The antibody covers a largely helical face of its target, a TfoX/Sxy family protein, where a small nonpolar patch lies between acidic side chains.

Target sequence: MGDLVKLPNIGKKIEEQLEQVGVETPAELAKLGSRKVFERIMTIDETSCINKLYALEGAILGMRWHDLPENEKMALKEYYLSLK

Starting Fv: VH: QVQLQESGPGLVKPSETLSLTCTVSGGSVSEGGYHWGWIRQPPGKGLEWIGSILFSGRTFYNPSLKSRVTISVDTSKNQFSLKMNSMTAADTAVYYCARARMLLGRRGGGRAQIPIDYWGQGTLVTVSS VL: QSALTQPPSVSGAPGQRVAISCTGSSANIESGNGAHWYQQLPRTAPKLLIYGNNKRPSGVPDRFSGSQSGTSASLVITGLQPEDEADYFCQSFDYNLLAFVFGTGTKVTVL

The two are predicted to dock like this:
């Protein structure tokens, strides 16, 4: 309870969605990775967008999503666009 | 009350494409919180999920079928559709459209669950030369 | 690909109790994803019977009940009636596969 909201970029809504798809701790988030976790959330949230994927990656890396390196953002965007 | 009705051909030749449409009445495919899905059942056998679509257009497919399946939604007609390429005799089955409801858990405790709350009547598709 | 495992058949006399197991994995049944059950009467579409392991939709008699423990879920029919003769399927959502997964199906025969 509450450990996920201590991560950067993770507010109460994203914490709820993580729990809803079976991600309850920062360690579980890091183990699964931002891409797999984002895919889980898409199964229950029609409005998921690229910024949520950036938020999850930043949370794992311990930085604000705006501060993600450009090569990392480009790789995540390429992946996101491949999801349809 | 929500009702789902499949329509499309009952006979498809081998190697051709199956095209089915599900018409929704008493509800809307634009309503959030649902998966709009396709499920099949070969005669005398079990149920196999084919795939589903959210009203936004986002799709999820059975990995074993993904290479030859496309699901789409047409909100103006209140319909969603299945196309399946390269049909073979093994694809002979009753095809159902279905709605699954996202039951989101309460904060701090609940997992999301996605039961299927409405099924169409089913339509038999036979693949035969 | 994974199906949830169910016994192929169970039988009972009218008034008796039958139970149907549904065995999955930590990626579906065990992790609280919910087990859902469908009744399929002969030559009809399936109909939702139990959702969320143990919840009955409106109109489903209380002689149908469900539970979950570990990687297994169970559907129990008490006071078995002739109209309960049908195929029963469990279903869950698998967050590793991003897929709806069904059980193999159980035919209930009323003797």
């Amino acid at each position: 309870m509450g450990d996920l909201v201590k991560l950067p970029n993770i507010g109460k809504k994203i914490e709820e969605q993580l729990e809803q798809v079976g991600v309850e701790t920062p360690a579980e988030l890091a183990k699964l990775g931002s891409r797999k976790v984002f895919e889980r959330i898409m199964t229950i949230d029609e409005t998921s967008c690229i910024n949520k994927l950036y938020a999850l990656e930043g949370a794992i890396l311990g930085m604000r999503w705006h501060d993600l390196p450009e090569n990392e953002k480009m790789a995540l965007k390429e992946y996101y666009l491949s999801l349809k | 009350q929500v009702q789902l009705q499949e329509s499309g051909p009952g006979l498809v030749k081998p190697s051709e494409t199956l095209s089915l449409t599900c018409t929704v009445s008493g509800g809307s495919v634009s309503e959030g919180g649902y998966h709009w899905g396709w499920i099949r059942q070969p005669p005398g056998k079990g149920l196999e999920w084919i795939g589903s679509i959210l009203f936004s257009g986002r799709t999820f497919y059975n990995p074993s079928l993904k290479s030859r399946v496309t699901i789409s939604v047409d909100t103006s007609k209140n319909q969603f559709s299945l196309k399946m390429n390269s049909m073979t005799a093994a694809d002979t089955a009753v095809y159902y459209c279905a709605r699954a409801r996202m039951l989101l858990g309460r904060r701090g405790g609940g997992r999301a669950q996605i039961p299927i709350d409405y099924w169409g009547q089913g339509t038999l598709v036979t693949v035969s030369s | 690909q994974s199906a949830l495992t169910q016994p192929p058949s169970v039988s009972g006399a009218p008034g008796q109790r039958v139970a149907i197991s549904c065995t999955g994995s930590s990626a579906n049944i065990e992790s609280g994803n919910g087990a859902h059950w469908y009744q399929q009467l002969p030559r009809t579409a399936p109909k939702l019977l139990i959702y969320g392991n143990n919840k009955r939709p409106s109109g489903v008699p209380d002689r149908f009940s469900g539970s979950q423990s570990g990687t297994s879920a169970s559907l129990v029919i008490t006071g078995l009636q002739p109209e309960d003769e049908a195929d029963y399927f469990c279903q869950s959502f698998d967050y590793n596969l991003l897929a709806f997964v069904f059980g193999t199906g159980t035919k209930v025969t009323v003797l």

Numbering runs sequentially along each chain. All structures and effects on binding here are computed predictions, not measurements.

At the start, heavy-chain CDR-H1 and CDR-H2 meet target M42, T43 and E46, while CDR-H3 lies across Q20, G22 and I44. Light-chain CDR-L3 covers target V21, E39, R40 and T43. Each variant is built on, and compared with, the best design so far: the incumbent.

## Heavy-chain G33T+Y61F

Heavy-chain G33 hydrogen-bonds through its backbone to target E46, while Y61 has no steady contact. The pair is predicted to be very harmful. The model cannot place the complex confidently; threonine may crowd the glycine site, but neither mutation is isolated.

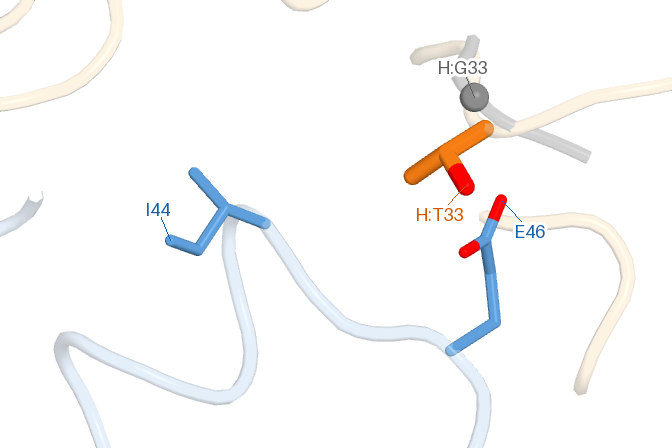
Heavy-chain G33T overlaid on the earlier pose near target I44 and E46, with the old side chain gray, the new one orange and target residues blue. Only one of the repeated predictions is pictured each time, with dashes for its possible hydrogen bonds; the discussion ignores those that don't recur across predictions.

## Heavy-chain G32T+G108R

These glycines only graze the target, G32 at E46 and G108 at E19. The variant is more likely to bind, by the model, and becomes the incumbent. T32 packs against target E46, although heavy-chain F55 loses its packing there. R108 lies along target E16 and forms salt bridges with E15 and E19. A long cation suits this acidic helix, though the gain belongs to the pair.

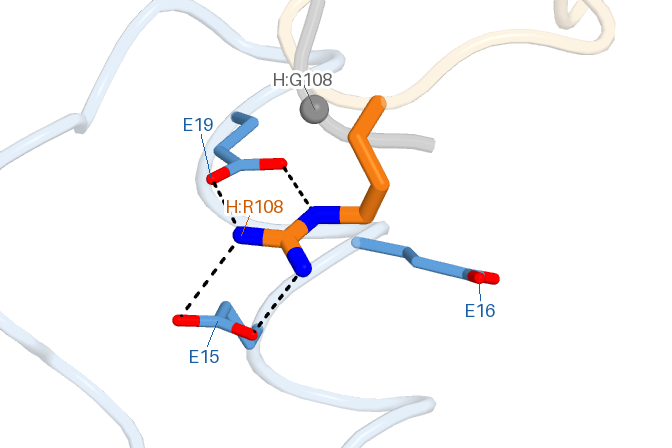
Heavy-chain G108R with target E15, E16 and E19.

## Heavy-chain F60Y

Heavy-chain F60 rests on target M42 and T43. Adding a hydroxyl is predicted to be very harmful. Tyrosine keeps that packing and even hydrogen-bonds to the T43 backbone, so the contacts do not explain the loss. Burying a polar group may cost more than the bond repays.

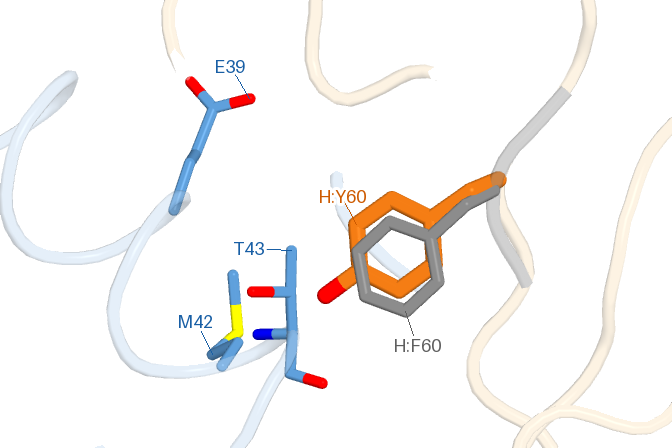
Heavy-chain F60Y with target E39, M42 and T43.

## Heavy-chain G33S

Heavy-chain G33, with its backbone bond to target E46, now changes alone. By the model, the serine variant is less likely to bind. The bond survives and heavy-chain F55 gains its own to E46, so the cost may lie in the loop's preference for glycine.

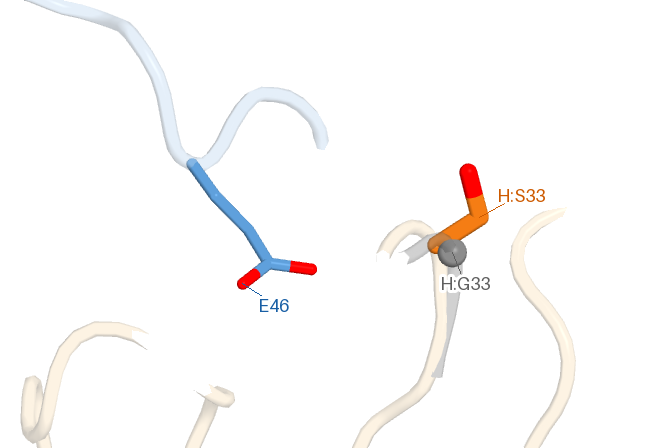
Heavy-chain G33S with target E46.

## Heavy-chain F60Y+L104K

Heavy-chain F60 covers target M42 and T43, and L104 sits on I44. This combination is predicted to be strongly harmful. Y60 bonds to the M42 and T43 backbone but stops packing on M42. K104 contacts target Q20 and I44, bonding to the latter's backbone. F60Y alone could account for the loss, leaving lysine's effect unknown.

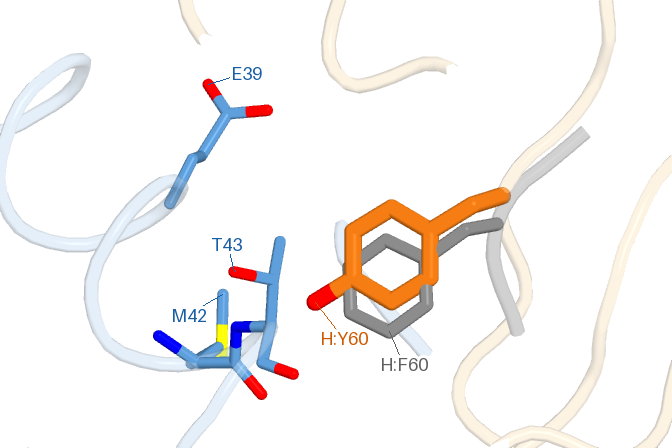
Heavy-chain F60Y with target E39, M42 and T43.

## Heavy-chain G105P+A112P

Heavy-chain G105 brushes target Q20; A112 pairs backbone to backbone with Q20 and packs against it and I44. The variant is far less likely to bind, by the model. P105 only skims the target. P112 keeps the packing but, lacking an amide hydrogen, loses the backbone bond, a plausible cause. Heavy-chain G109 and R111 also let go of target E19 and G22, respectively.

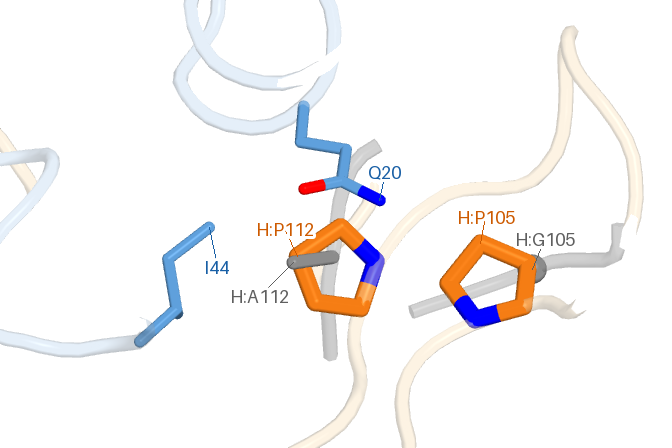
Heavy-chain A112P and G105P with target Q20 and I44.

## Heavy-chain R111I

Heavy-chain R111 lies over target G22 and forms a salt bridge with E24. Isoleucine is predicted to be harmful. It still covers G22 but cannot pair with E24, which probably matters. Heavy-chain G109 also loses its bond to target E19, and A112 its packing on I44.

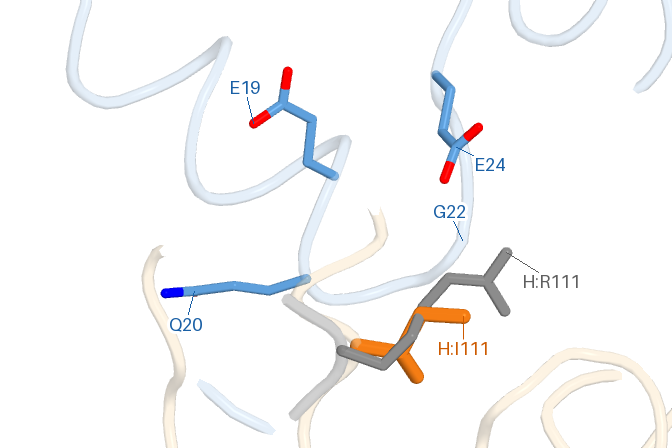
Heavy-chain R111I with target E19, Q20, G22 and E24.

## Light-chain L98Y

Light-chain L98 nestles against target E39 and R40. With tyrosine, the model finds binding much less likely. No reliable pose emerges; the ring may be too bulky for the site.

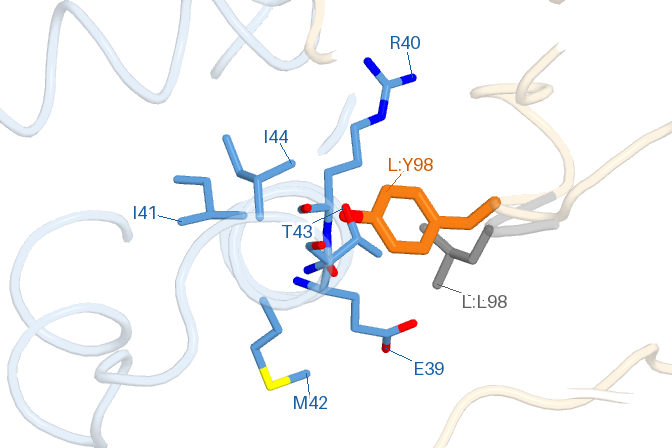
Light-chain L98Y overlaid on the earlier pose, near target E39, R40 and T43.

## Heavy-chain F55S

In the incumbent, heavy-chain F55 makes only glancing contact with target E46. Serine is predicted to be helpful and is carried forward. It too hardly reaches E46, while heavy-chain R108 gains packing on target E19. The contacts explain little, though a small polar residue may suit this acidic edge better than an underused ring.

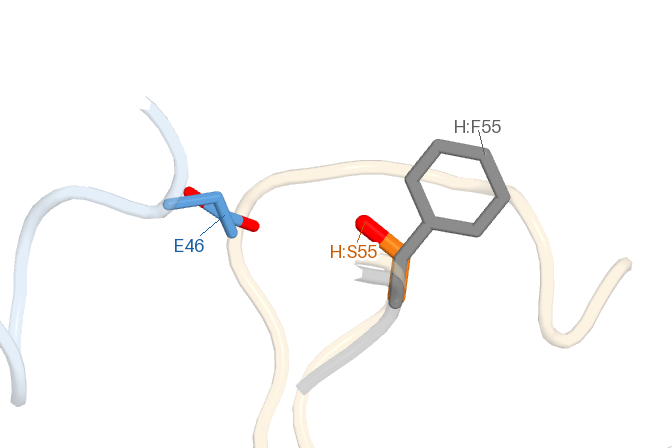
Heavy-chain F55S with target E46.

## Heavy-chain F60Y with S55 present

Heavy-chain F60 still sits on target M42 and T43. On this background, tyrosine is predicted to be harmful. It packs only on T43, again suggesting that the unadorned ring fits better.

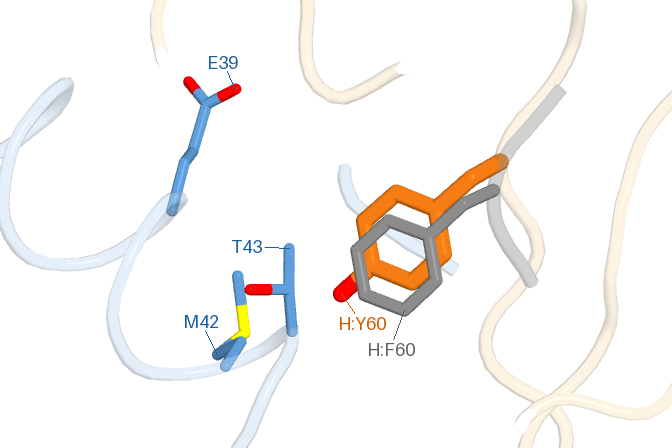
Heavy-chain F60Y with target E39, M42 and T43.

## Heavy-chain G109N

The backbone of heavy-chain G109 hydrogen-bonds to target E19. Asparagine is predicted to be harmless but no improvement, so the incumbent stays. N109 loses that bond and just reaches target E24, and heavy-chain R108 loses its salt bridges. A new backbone bond from heavy-chain G105 to target Q20 may compensate, suggesting that the loop has more than one workable arrangement.

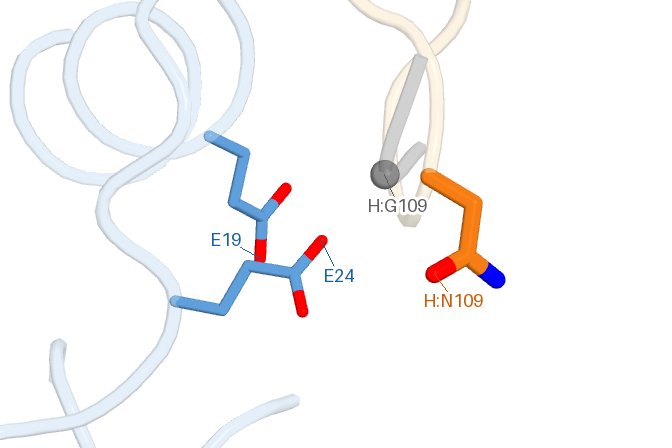
Heavy-chain G109N with target E19 and E24.

## Heavy-chain R111D + light-chain Y95D

Heavy-chain R111 engages target G22, E24 and the E19 backbone. Light-chain Y95 packs on target V21 and R40, with a backbone bond to R40. Together the aspartates are predicted to be severely harmful. The pose becomes uncertain; repulsion from E24 and loss of the aromatic ring could both contribute.

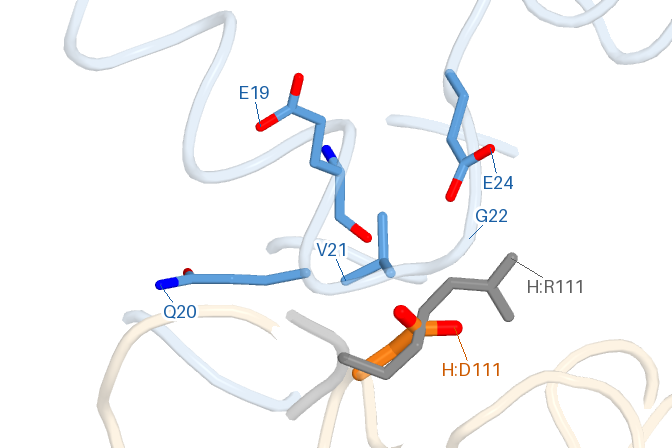
Heavy-chain R111D overlaid on the earlier pose, near target E19, G22 and E24.

## Heavy-chain G33A

Here heavy-chain G33, still bonded to target E46, gains just a methyl group. The model makes this variant less likely to bind. A33 loses the bond, while heavy-chain G105 gains one to target Q20. Since serine kept the E46 bond and also fared worse, the shared problem is probably having a side chain at all.

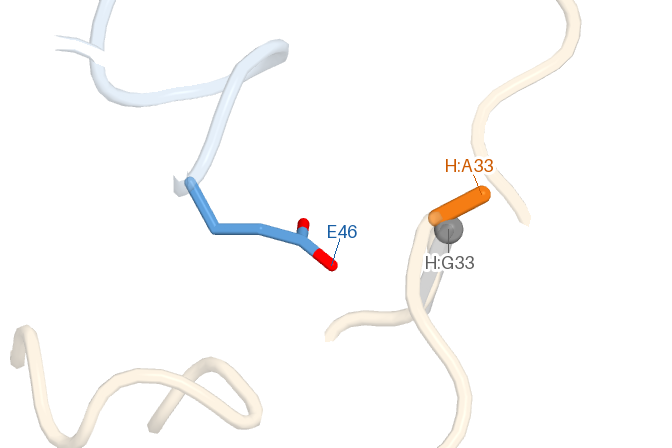
Heavy-chain G33A with target E46.

## Heavy-chain G109Y + light-chain L98K

Heavy-chain G109 bonds to target E19, and light-chain L98 packs against E39 and R40. The predicted effect is very harmful. K98 gains a salt bridge with target E39 and touches T43, but leaves R40. Y109 finds no stable contact, and heavy-chain R108 loses its salt bridges. Similar CDR-H3 losses were tolerated with G109N, so suspicion falls on tyrosine's bulk or on lysine near the positive R40.

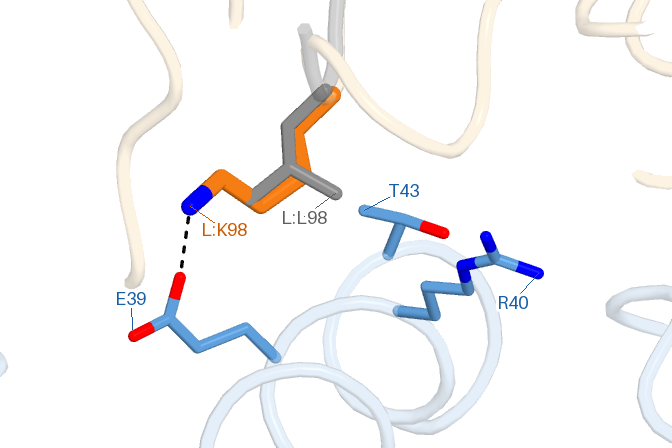
Light-chain L98K with target E39, R40 and T43.

## Heavy-chain H35Q+R111Y

Heavy-chain H35 bonds to the target T43 backbone, while R111 contacts E19, G22 and E24. Binding is far less likely for this pair, by the model. Q35 preserves the bond, and Y111 packs on target V21 and G22 without arginine's polar contacts. Heavy-chain R108 loses target E15, and G109 loses E19. Minor packing gains elsewhere apparently do not compensate. The missing charge echoes R111I, though Q35 may contribute.

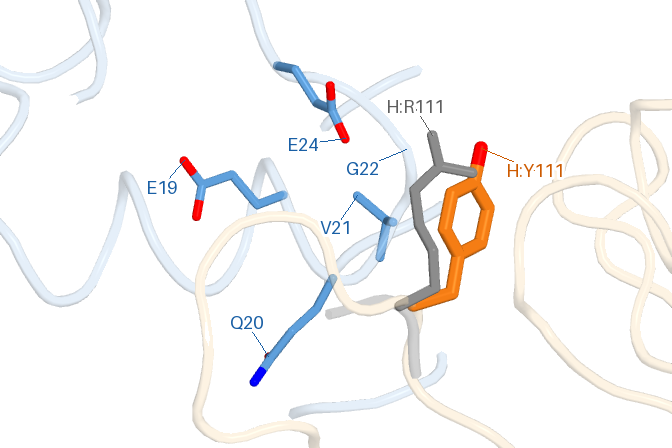
Heavy-chain R111Y with target E19, V21, G22 and E24.

## Heavy-chain R108P + light-chain F93Y

Heavy-chain R108 pairs with target E15 and E19 and touches M1; light-chain F93 rests on target T43. The variant is predicted to be highly harmful. No dependable pose remains. Proline may distort the loop, or the hydroxyl may sit poorly against T43.

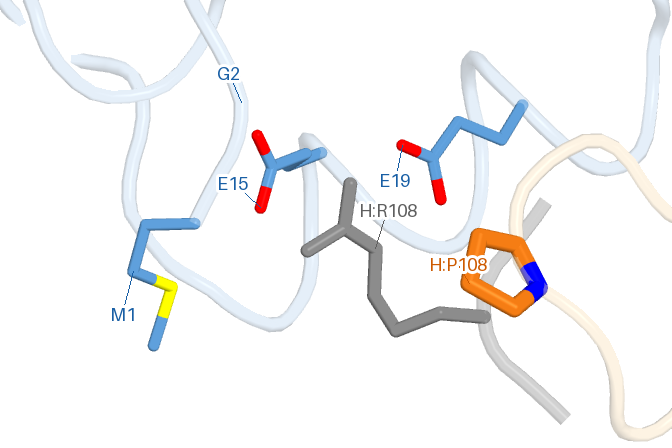
Heavy-chain R108P overlaid on the earlier pose, near target M1, E15 and E19.

## Heavy-chain L104Q+R108G

Heavy-chain L104 packs on target I44, and R108 bridges to E15 and E19. By the model, changing both makes binding less likely. Q104 trades packing for hydrogen bonds to target Q20 and the I44 backbone. G108 merely grazes target E16 and E19, and heavy-chain G109 loses its E19 bond. Lost nonpolar contact and lost charge are both plausible causes.

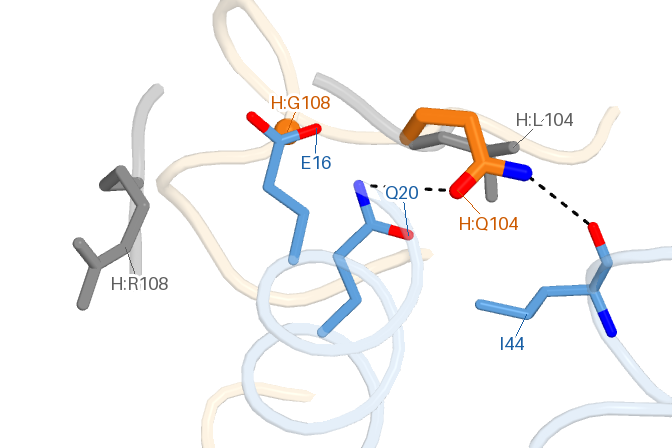
Heavy-chain R108G and L104Q with target E16, Q20 and I44, the old binder laid onto the new pose.

## Heavy-chain M102V+G105P

Heavy-chain M102 lies against target I44, and G105 lightly touches Q20. The pair is predicted to be helpful and becomes the incumbent. V102 keeps the I44 contact and P105 packs on Q20. Heavy-chain H35 gains packing on target T43, R58 bonds to Y80, and R108 shifts its packing from E19 to E15. Both new residues may stiffen the loop, though neither is isolated. Proline's tolerance here points to A112P in the earlier double-proline loss.

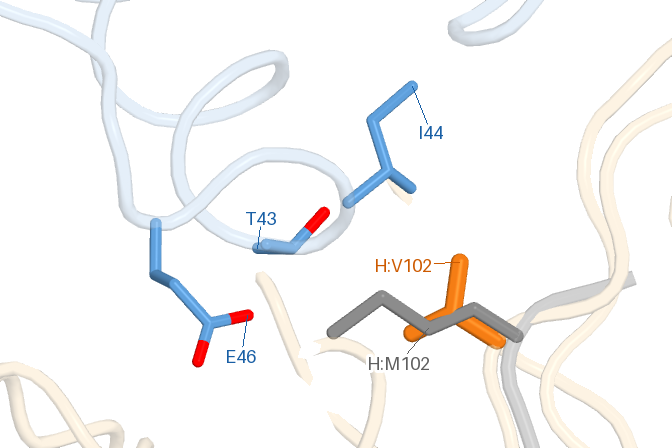
Heavy-chain M102V with target T43, I44 and E46.

## The resulting design

The best design carries heavy-chain G32T+F55S+M102V+G105P+G108R. It has a confidently predicted interface and is far more likely to bind than the start, by the model.

Final Fv: VH: QVQLQESGPGLVKPSETLSLTCTVSGGSVSETGYHWGWIRQPPGKGLEWIGSILSSGRTFYNPSLKSRVTISVDTSKNQFSLKMNSMTAADTAVYYCARARVLLPRRRGGRAQIPIDYWGQGTLVTVSS VL: QSALTQPPSVSGAPGQRVAISCTGSSANIESGNGAHWYQQLPRTAPKLLIYGNNKRPSGVPDRFSGSQSGTSASLVITGLQPEDEADYFCQSFDYNLLAFVFGTGTKVTVL

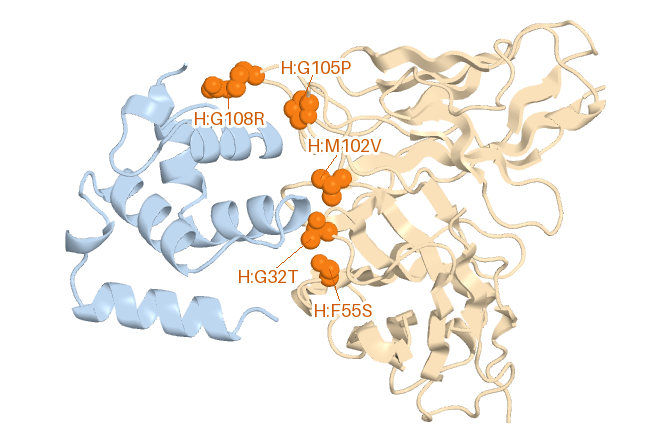
The final complex, with the target pale blue, the binder pale orange and side chains that differ from the start as orange spheres.

## What this target wants

The predictions favor nonpolar cover over target M42, T43 and I44: phenylalanine at heavy-chain 60, and aliphatic residues at 102 and 104. Light-chain F93, Y95 and L98 extend that cover toward target V21, E39 and R40, although only L98 was varied alone.

Along the acidic rim, they favor arginine at heavy-chain 111 for target E24 and, less certainly, at 108 for E15 and E19. Near target E46, they favor glycine at heavy-chain 33 and serine over phenylalanine at 55; that serine hydrogen-bonds to E46 in the final model. Heavy-chain 105 accepts proline, while 112 probably needs its backbone amide free for target Q20.

The predictions argue against side chains at heavy-chain 33, tyrosine at heavy-chain 60 or light-chain 98, and removing the charge at heavy-chain 111. An extra hydrogen bond or salt bridge is no guarantee of better predicted binding.